The target is a phage protein from Acetobacteraceae, and the binder is an antibody Fv.

Target sequence: MSYRTDRRRRQINAKGRPMQLMRPDKSASVTVTAYAPPPQAITLEDGVSVAPFAAQIAATDTAAASYTPARGDWLMDNGRRYTVTDAVPVYDGPALSGWSLIAKGVNNDVTSGLG
Starting binder, heavy and light variable chains: VH: QVHLVQSGAEVKKPGASVKVSCKASGYPFTKAVIHWVRQAPGQRLEWMGWINADNGDTRYSQKFQDRVTITRDTSASTAYMELSSLRSEDTAVYYCALIKLEGEPPTLEIWGQGTMVTVSS VL: DIVMTQSPDSLAVSLGERATINCKSSQNLLHSKLGMNLLAWYQQKPGQPPKLLFYWASFRASGVPDRFSGSGSGTDFTLTISSLQAEDVAVYYCHQRLSSPYTFGGGTKVEIK

Folding the sequences together gives this model.
């Protein structure tokens, strides 16, 4: 494990919080430490404003559970469910160091029927 | 769904002007930015400019800045691109494309069908 | 202006084989505040407008099949079709949106061998 991968893991652990990443059919799940700062709007030159929910996780969490993050996964953050719209691998040189997850929030609607 | 419908094909002589319209439906027009992109036959796509439909701000590619004017009519949910002093090399398909000011994806996804403009003597 | 250079200009690939398209920008496409490379991939078939495949280098647009993947960062980007199908015959363009003028690559024509 490179020193850059160690640094990234330490930063996630220092600023992150536990979340559950899971398949929507609940066939697999993993608890990860995720760094997800509050979204801030960033305005591009043409006025397009971007503030996605973004979470960074260490590859060690997902590798230990043999879990590969995927589009459509659920990311659970303290009772709030997000649907992963993209899961982008992050490398440190040739080594996988983590994942950047982009997600859309749904309401924390545990009462939305049986789902 | 969001649709962009452009005005029909045009044939122009050198030195004339053309004004292409791009009508949006299925999304609030003032919450969009409209980009204009052209493509000459067999050539790459070429960005011309944008208009923010909310505030009317524009930016033009410096290549076209002396000849292009992009406007909008919010009551008609329509953007316009006018290109003046036409030359034969302006023969191209002209596209409008819409990005939501807040939404996904934050790039050009929704395109009009294209308007062929032919400049010949 | 940011120059976008694609290679190859054309590519003939047998059905079911991998197609690889490269795009190089003359400047780093990383948006420093967003932390994302502002590069998109488009597929264009004759007589049609471009269809978005990927934005921010690797973020898949809605409805794009899993056989497509986008990767890369900085100045070097790749679009890969893992198993070419007949409907993938098209011209593919990279496009940067970091700085106006928002430029496109010269295109890569993909054909069935």
């Amino acid at each position: 494990m490179s020193y850059r991968t160690d640094r990234r893991r330490r930063q996630i652990n220092a600023k992150g919080r536990p979340m559950q990443l899971m398949r929507p059919d609940k066939s697999a799940s993993v608890t990860v430490t995720a760094y997800a700062p509050p979204p801030q709007a960033i305005t591009l030159e043409d006025g397009v404003s971007v503030a996605p929910f973004a979470a960074q996780i260490a590859a060690t969490d997902t590798a230990a559970a043999s879990y590969t993050p995927a589009r459509g996964d659920w990311l659970m953050d303290n009772g709030r469910r997000y649907t992963v719209t993209d899961a982008v691998p992050v490398y440190d040189g040739p080594a996988l160091s983590g994942w950047s997850l982009i997600a859309k929030g749904v309401n924390n609607d545990v009462t939305s029927g049986l789902g | 769904q969001v649709h962009l419908v452009q005005s029909g094909a045009e044939v122009k002589k050198p030195g004339a002007s053309v004004k292409v319209s791009c009508k949006a439906s299925g999304y609030p027009f003032t919450k969009a930015v409209i980009h204009w992109v052209r493509q000459a036959p067999g050539q790459r796509l070429e960005w011309m400019g944008w208009i923010n439909a909310d505030n009317g701000d524009t930016r033009y590619s410096q290549k076209f800045q002396d000849r292009v004017t992009i406007t909008r009519d919010t009551s008609a949910s329509t953007a316009y691109m006018e290109l003046s002093s036409l030359r034969s090399e302006d023969t191209a398909v002209y596209y409008c494309a819409l990005i939501k000011l807040e939404g996904e994806p934050p790039t050009l996804e929704i395109w009009g069908q294209g308007t062929m403009v032919t400049v010949s003597s | 202006d940011i120059v976008m250079t694609q290679s190859p200009d054309s590519l003939a690939v047998s059905l079911g084989e991998r197609a690889t398209i490269n795009c190089k920008s003359s400047q780093n496409l990383l948006h420093s505040k967003l932390g994302m490379n502002l590069l998109a991939w488009y597929q264009q078939k004759p007589g049609q407008p471009p269809k978005l495949l990927f934005y921010w280098a690797s973020f898949r647009a809605s409805g794009v099949p899993d056989r497509f993947s986008g990767s890369g960062s900085g100045t070097d980007f790749t679009l890969t079709i893992s198993s070419l199908q007949a409907e993938d015959v098209a011209v593919y363009y990279c496009h940067q949106r970091l700085s106006s003028p928002y430029t496109f690559g010269g295109g890569t024509k993909v054909e069935i061998k």

Both the structures and the binding effects discussed here are computed by a model, not measured. Residues are numbered sequentially along each chain shown. H: and L: mark the binder's heavy and light chains, and a residue with no prefix belongs to the target.

## Trial 1: H:Gly103 to Ser with L:Met36 to Glu

Binding of the binder after H:Gly103 to Ser and L:Met36 to Glu is predicted to be better than that of the working design, here the starting binder. H:Gly103, in CDR-H3, has no steady contact with the target, and Ser there only grazes Val106. L:Met36, in CDR-L1, packs against Ile102, whereas Glu packs against Lys104 and forms a salt bridge with it. The whole pose shifts, and the side chain of H:Glu104 gains a hydrogen bond to the backbone of Val106. An acid facing a lysine is a plausible reason for the gain, but the two mutations arrive together and neither can be credited alone. Both are carried forward.

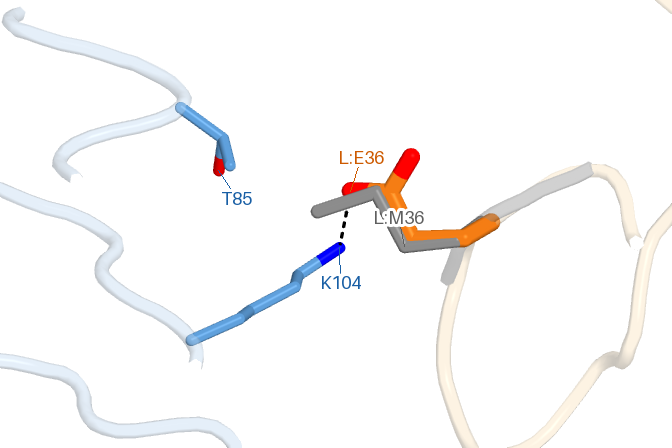
L:Met36 to Glu near target residues Thr85 and Lys104, with the old side chain in gray, the new one in orange, the target's residues in blue, and the old binder laid onto the new pose. Here and below, any dashes link polar atoms that lie close in one sampled model; the discussion ignores those that don't recur across predictions.

## Trial 2: L:Leu38 to Gln

L:Leu38 to Gln makes predicted binding no different. This CDR-L1 residue packs against Leu44 of the target, a contact between two greasy side chains. Gln is of similar size but polar, and it keeps only a slight touch on Leu44. Since losing most of this contact costs nothing visible, it probably contributes little. The mutation is not carried forward.

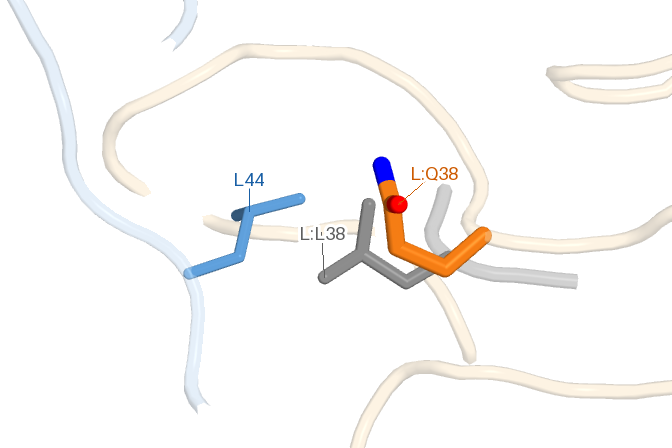
L:Leu38 to Gln beside target residue Leu44.

## Trial 3: H:Glu102 to Met with L:Ser58 to Asn

Binding to the target under H:Glu102 to Met and L:Ser58 to Asn is predicted to be preserved. In CDR-H3, H:Glu102 packs against Asn108, and Met does the same while also reaching Thr111. In CDR-L2, L:Ser58 hydrogen-bonds to Arg71, and Asn, also polar, keeps that bond. Nearby, H:Glu104 loses its packing on Gly105 and its hydrogen bond to the backbone of Val106. The added Met contact may offset that loss, though the pair cannot be separated. The working design stays as it is.

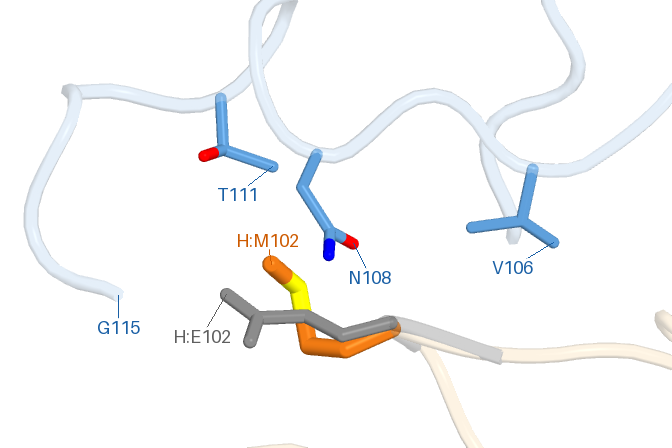
H:Glu102 to Met near target residues Val106, Asn108, Thr111 and Gly115.

## Trial 4: H:Leu101 to Lys with L:Ser100 to Ile

Our model suggests that H:Leu101 to Lys with L:Ser100 to Ile hinders recognition of the target. H:Leu101, in CDR-H3, packs against Val48, and Lys still does. In CDR-L3, the backbone of L:Ser100 hydrogen-bonds to Glu45, but Ile only brushes that residue. Hydrogen bonds from L:Tyr102 to Glu45 and from H:Glu104 to the backbone of Val106 vanish too. A charged lysine is a poorer partner for a valine than leucine is, which may add to the loss, but the trial does not say which mutation does the harm. Neither is kept.

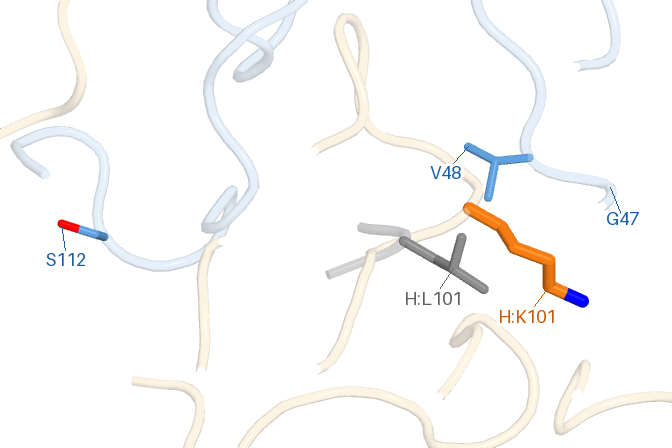
H:Leu101 to Lys near target residues Gly47, Val48 and Ser112.

## Trial 5: H:Pro106 to Ser

With H:Pro106 to Ser, predicted binding comes out weaker than for the working design. This CDR-H3 proline packs against Val106. Ser, smaller and polar, gives that up for faint touches on Val48 and Val50. L:Leu38 also lets go of Leu44, but Trial 2 suggests that contact matters little. The likelier cause is the loss of nonpolar surface against the target's valines. Pro stays.

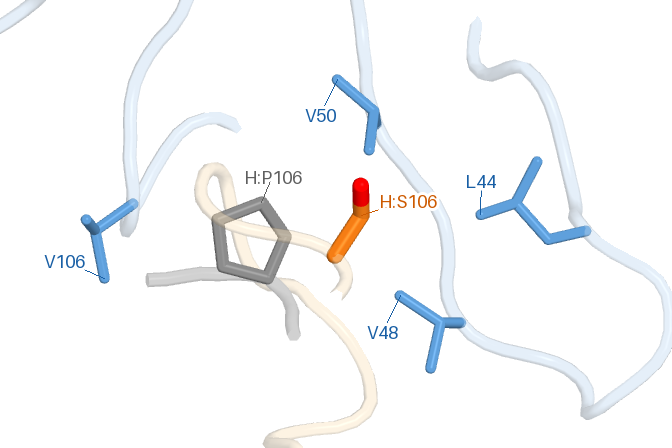
H:Pro106 to Ser among target residues Leu44, Val48, Val50 and Val106.

## Trial 6: H:Val33 to Tyr

H:Val33 to Tyr — predicted call: no difference. H:Val33, in CDR-H1, packs against Asp46. The larger, aromatic Tyr holds that contact and adds Gly47, while the backbone of H:Glu102 picks up a hydrogen bond to Asn108. The contacts grow but the prediction does not move, and nothing in them explains why. Val remains in the working design.

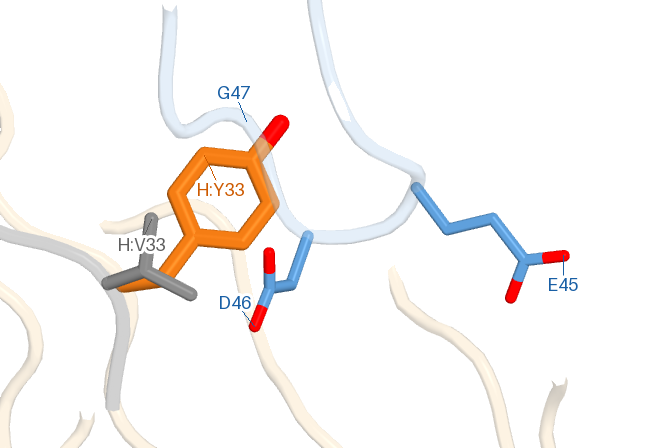
H:Val33 to Tyr near target residues Glu45, Asp46 and Gly47.

## Trial 7: L:Ser32 to Glu with L:Tyr102 to Phe

Binding of the binder after L:Ser32 to Glu and L:Tyr102 to Phe is predicted to be better than that of the working design. L:Ser32, in CDR-L1, has no steady target contact, and neither does Glu. L:Tyr102, in CDR-L3, hydrogen-bonds to Glu45, while Phe, which lacks the hydroxyl, packs against Glu45 and Asp46 instead. The heavy chain rearranges around the same loop. H:His35 moves its hydrogen bond from the side chain of Asp46 to its backbone, H:Trp50 gains one to the backbone of Glu45, and H:Arg59 loses its salt bridge with Glu45. The new backbone bonds may outweigh what is lost, but the two mutations are not separated. Both are carried forward.

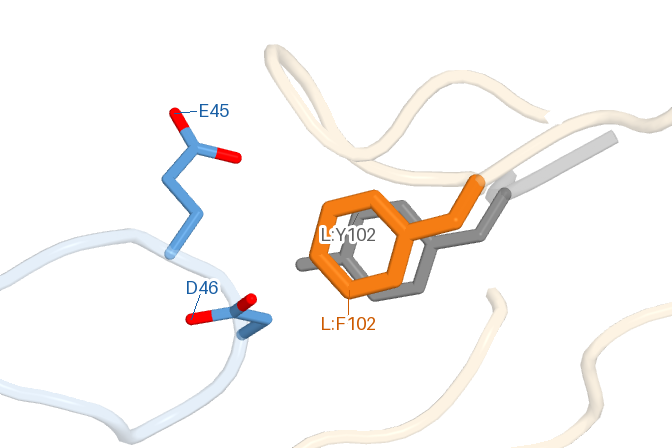
L:Tyr102 to Phe against target residues Glu45 and Asp46.

## Trial 8: H:Leu101 to Arg with L:Glu36 to Phe

H:Leu101 to Arg with L:Glu36 to Phe makes predicted binding much weaker. H:Leu101 packs against Val48, and Arg loses this, keeping only a backbone-to-backbone hydrogen bond with Ser49. L:Glu36 has its salt bridge with Lys104, and Phe packs against Ile102 instead. The pose shifts, and H:Pro106 no longer packs against Val106. Phe carries no charge to pair with the lysine, a probable part of the damage, though Arg may share the blame. Neither mutation is kept.

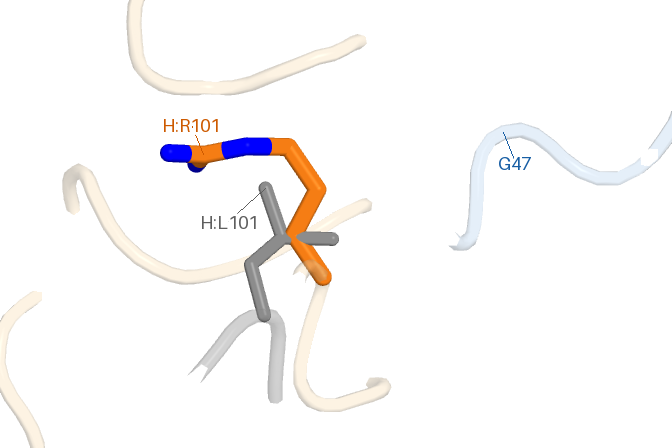
H:Leu101 to Arg near target residue Gly47, with the old binder laid onto the new pose.

## Trial 9: L:Leu98 to Tyr with L:Phe102 to Tyr

Binding to the target under L:Leu98 to Tyr and L:Phe102 to Tyr is predicted to be impaired. L:Leu98, in CDR-L3, touches Glu45 only lightly, and so does Tyr. At position 102, Tyr regains the hydrogen bond to Glu45 and still packs there, but drops Asp46. The salt bridge from H:Arg59 to Glu45 returns, while H:His35 and H:Trp50 lose their bonds to the target's backbone. This largely undoes the rearrangement of Trial 7, consistent with Phe suiting this spot better, although L:Leu98 to Tyr could also contribute. Phe102 and Leu98 stay.

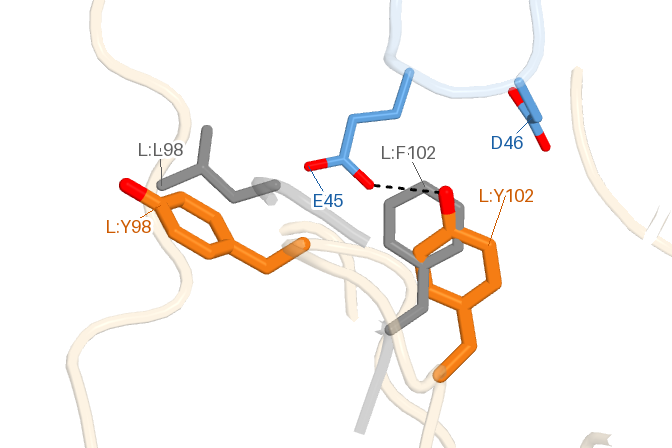
L:Phe102 to Tyr and L:Leu98 to Tyr near target residues Glu45 and Asp46.

## Trial 10: L:Leu34 to Gly with L:Gly35 to Val

Our model suggests that L:Leu34 to Gly with L:Gly35 to Val strongly hinders recognition of the target. L:Leu34, in CDR-L1, packs against Ile42, Leu44 and Val50, and its backbone hydrogen-bonds to Lys104. L:Gly35 beside it makes only slight contact with Lys104. After the change, the model cannot place either residue reliably, so there are no new contacts to read. Gly has no side chain to fill a greasy pocket, which probably matters, but the added Val may disturb the loop as well. Neither is kept.

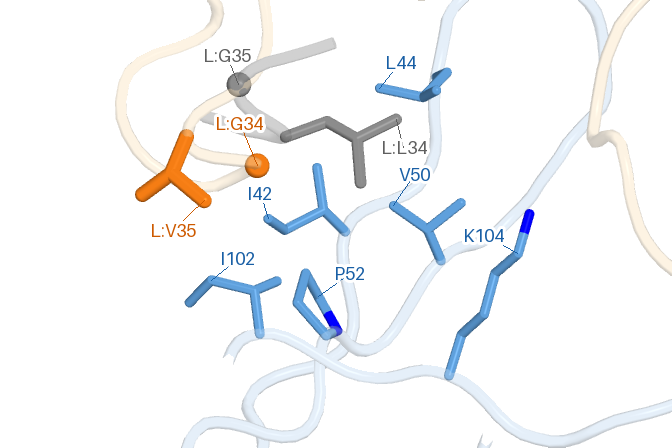
L:Leu34 to Gly and L:Gly35 to Val among target residues Ile42, Leu44, Val50, Pro52, Ile102 and Lys104.

## Trial 11: L:Phe59 to Leu

With L:Phe59 to Leu, predicted binding comes out stronger than for the working design. L:Phe59, in CDR-L2, packs against Arg71, Thr83 and Thr85. Leu keeps the first two and gives up Thr85. Elsewhere, L:Glu36 adds a salt bridge with Arg71, L:Leu34 packs against Lys104, and H:Glu104 packs against Arg81. The smaller side chain may leave room for L:Glu36 to engage Arg71. This mutation stands alone, so the predicted gain is its own, and it is carried forward.

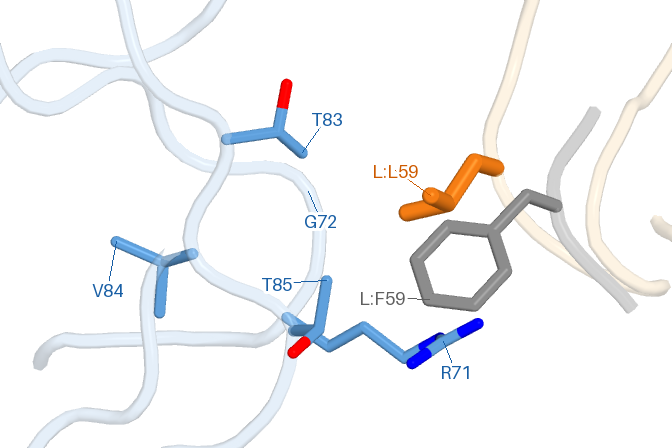
L:Phe59 to Leu near target residues Arg71, Gly72, Thr83, Val84 and Thr85.

## Trial 12: H:Ser103 to Gly with L:Glu36 to Phe

H:Ser103 to Gly with L:Glu36 to Phe — predicted call: far worse. H:Ser103 only grazes Val106, and Gly makes no steady contact. L:Glu36 now has salt bridges with both Arg71 and Lys104 and a hydrogen bond to Thr85, and Phe trades them all for packing against Ile102. The pose shifts, and H:Glu104 loses its packing on Arg81 and Gly105. Giving up an acid between two basic residues is the likelier cause, though the Gly change is not ruled out. Both positions stay as they were.

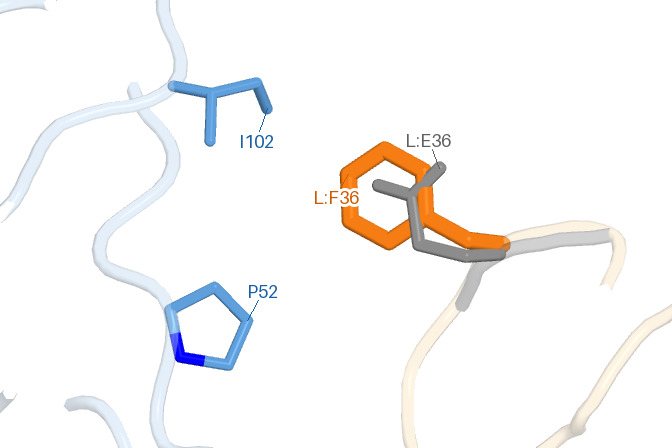
L:Glu36 to Phe near target residues Pro52 and Ile102, with the old binder laid onto the new pose.

## Trial 13: H:Pro105 to Leu with L:Arg97 to Ile

Binding of the binder after H:Pro105 to Leu and L:Arg97 to Ile is predicted to be worse than that of the working design. H:Pro105, in CDR-H3, touches Arg81 lightly, and Leu touches Val106 just as lightly. L:Arg97, in CDR-L3, packs against Asp46 and forms a salt bridge with it, while Ile makes only faint contact. H:Glu104 gains a salt bridge with Arg81 but loses its bond to the backbone of Val106. An uncharged Ile cannot pair with an aspartate, which probably accounts for part of the loss. Neither mutation is kept.

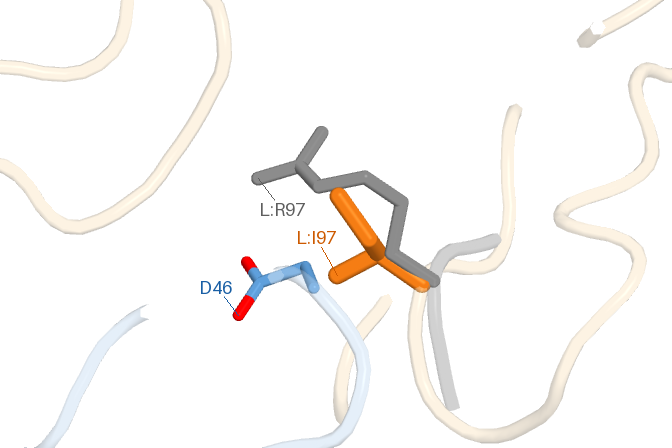
L:Arg97 to Ile beside target residue Asp46.

## Trial 14: L:Phe102 to Leu

L:Phe102 to Leu makes predicted binding far weaker. Phe packs against both Glu45 and Asp46, but Leu reaches only Asp46. The backbone hydrogen bond from L:Ser100 to Glu45 disappears as well. Leu is nonpolar too, so greasiness alone does not seem to be enough, and the broad aromatic ring is probably what counts. Phe stays.

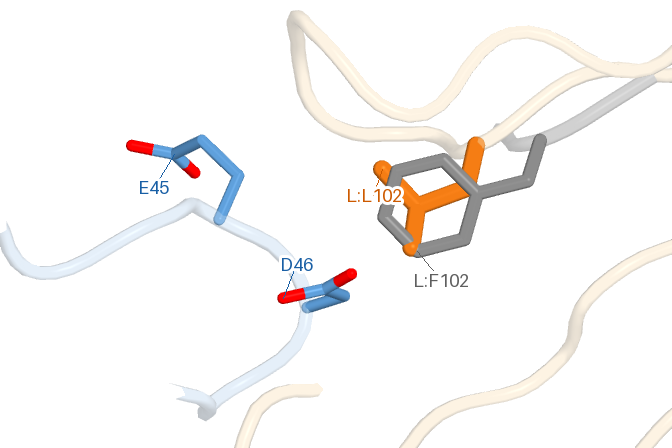
L:Phe102 to Leu near target residues Glu45 and Asp46.

## Trial 15: H:Glu104 to Ala with L:Phe102 to Leu

Binding to the target under H:Glu104 to Ala and L:Phe102 to Leu is predicted to be severely impaired. H:Glu104, in CDR-H3, packs against Arg81 and Gly105, and its side chain hydrogen-bonds to the backbone of Val106. Ala loses all of this, leaving a backbone hydrogen bond to Arg81. L:Phe102 to Leu again gives up Glu45. Since that mutation alone is already very damaging in Trial 14, the share due to Ala remains unknown. Neither is kept.

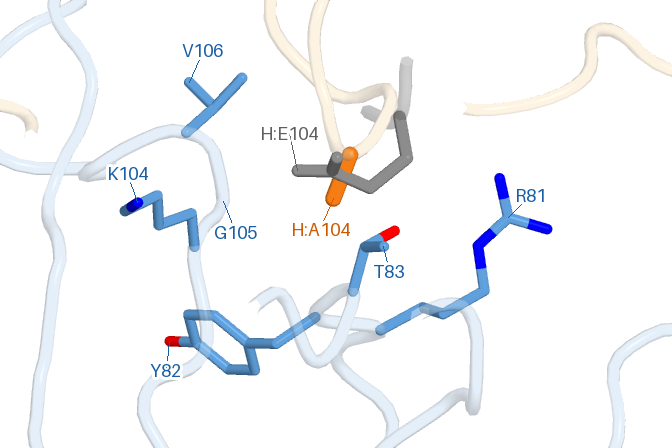
H:Glu104 to Ala among target residues Arg81, Tyr82, Thr83, Lys104, Gly105 and Val106.

## What this target wants from a binder

The best design is the one from Trial 11, predicted to bind far better than the start. It carries H:Gly103 to Ser, L:Met36 to Glu, L:Ser32 to Glu, L:Tyr102 to Phe and L:Phe59 to Leu.

Final binder, heavy and light variable chains: VH: QVHLVQSGAEVKKPGASVKVSCKASGYPFTKAVIHWVRQAPGQRLEWMGWINADNGDTRYSQKFQDRVTITRDTSASTAYMELSSLRSEDTAVYYCALIKLESEPPTLEIWGQGTMVTVSS VL: DIVMTQSPDSLAVSLGERATINCKSSQNLLHEKLGENLLAWYQQKPGQPPKLLFYWASLRASGVPDRFSGSGSGTDFTLTISSLQAEDVAVYYCHQRLSSPFTFGGGTKVEIK

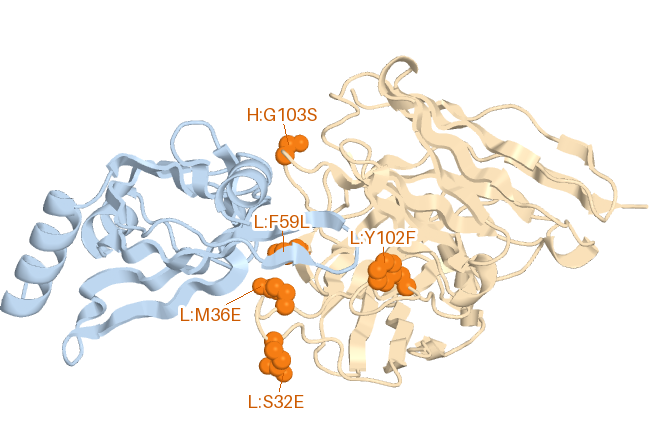
The whole final complex, with the target in pale blue, the binder in pale orange, and the side chains that differ from the start as orange spheres.

The predictions favor matching each patch of the target with its own chemistry. Near Arg71 and Lys104, they favor an acid at L:36. Phe there does very badly both times, though always with a second mutation. At L:59, Leu is favored over Phe.

Around Glu45 and Asp46, an aromatic without a hydroxyl looks best at L:102. Leu is clearly poor there, while the case against Tyr rests on paired mutations. Arg at L:97 pairs with Asp46 and seems worth keeping.

Against the target's valines, H:106 favors Pro over Ser. Leu at H:101 and L:34 is probably best left alone, since charge at the first and Gly at the second accompany losses, again in pairs. By contrast, L:38 tolerates Gln and H:33 tolerates Tyr, so these are freer positions. The main things to avoid are losing the acid at L:36, shrinking the ring at L:102 and putting a small polar residue at H:106.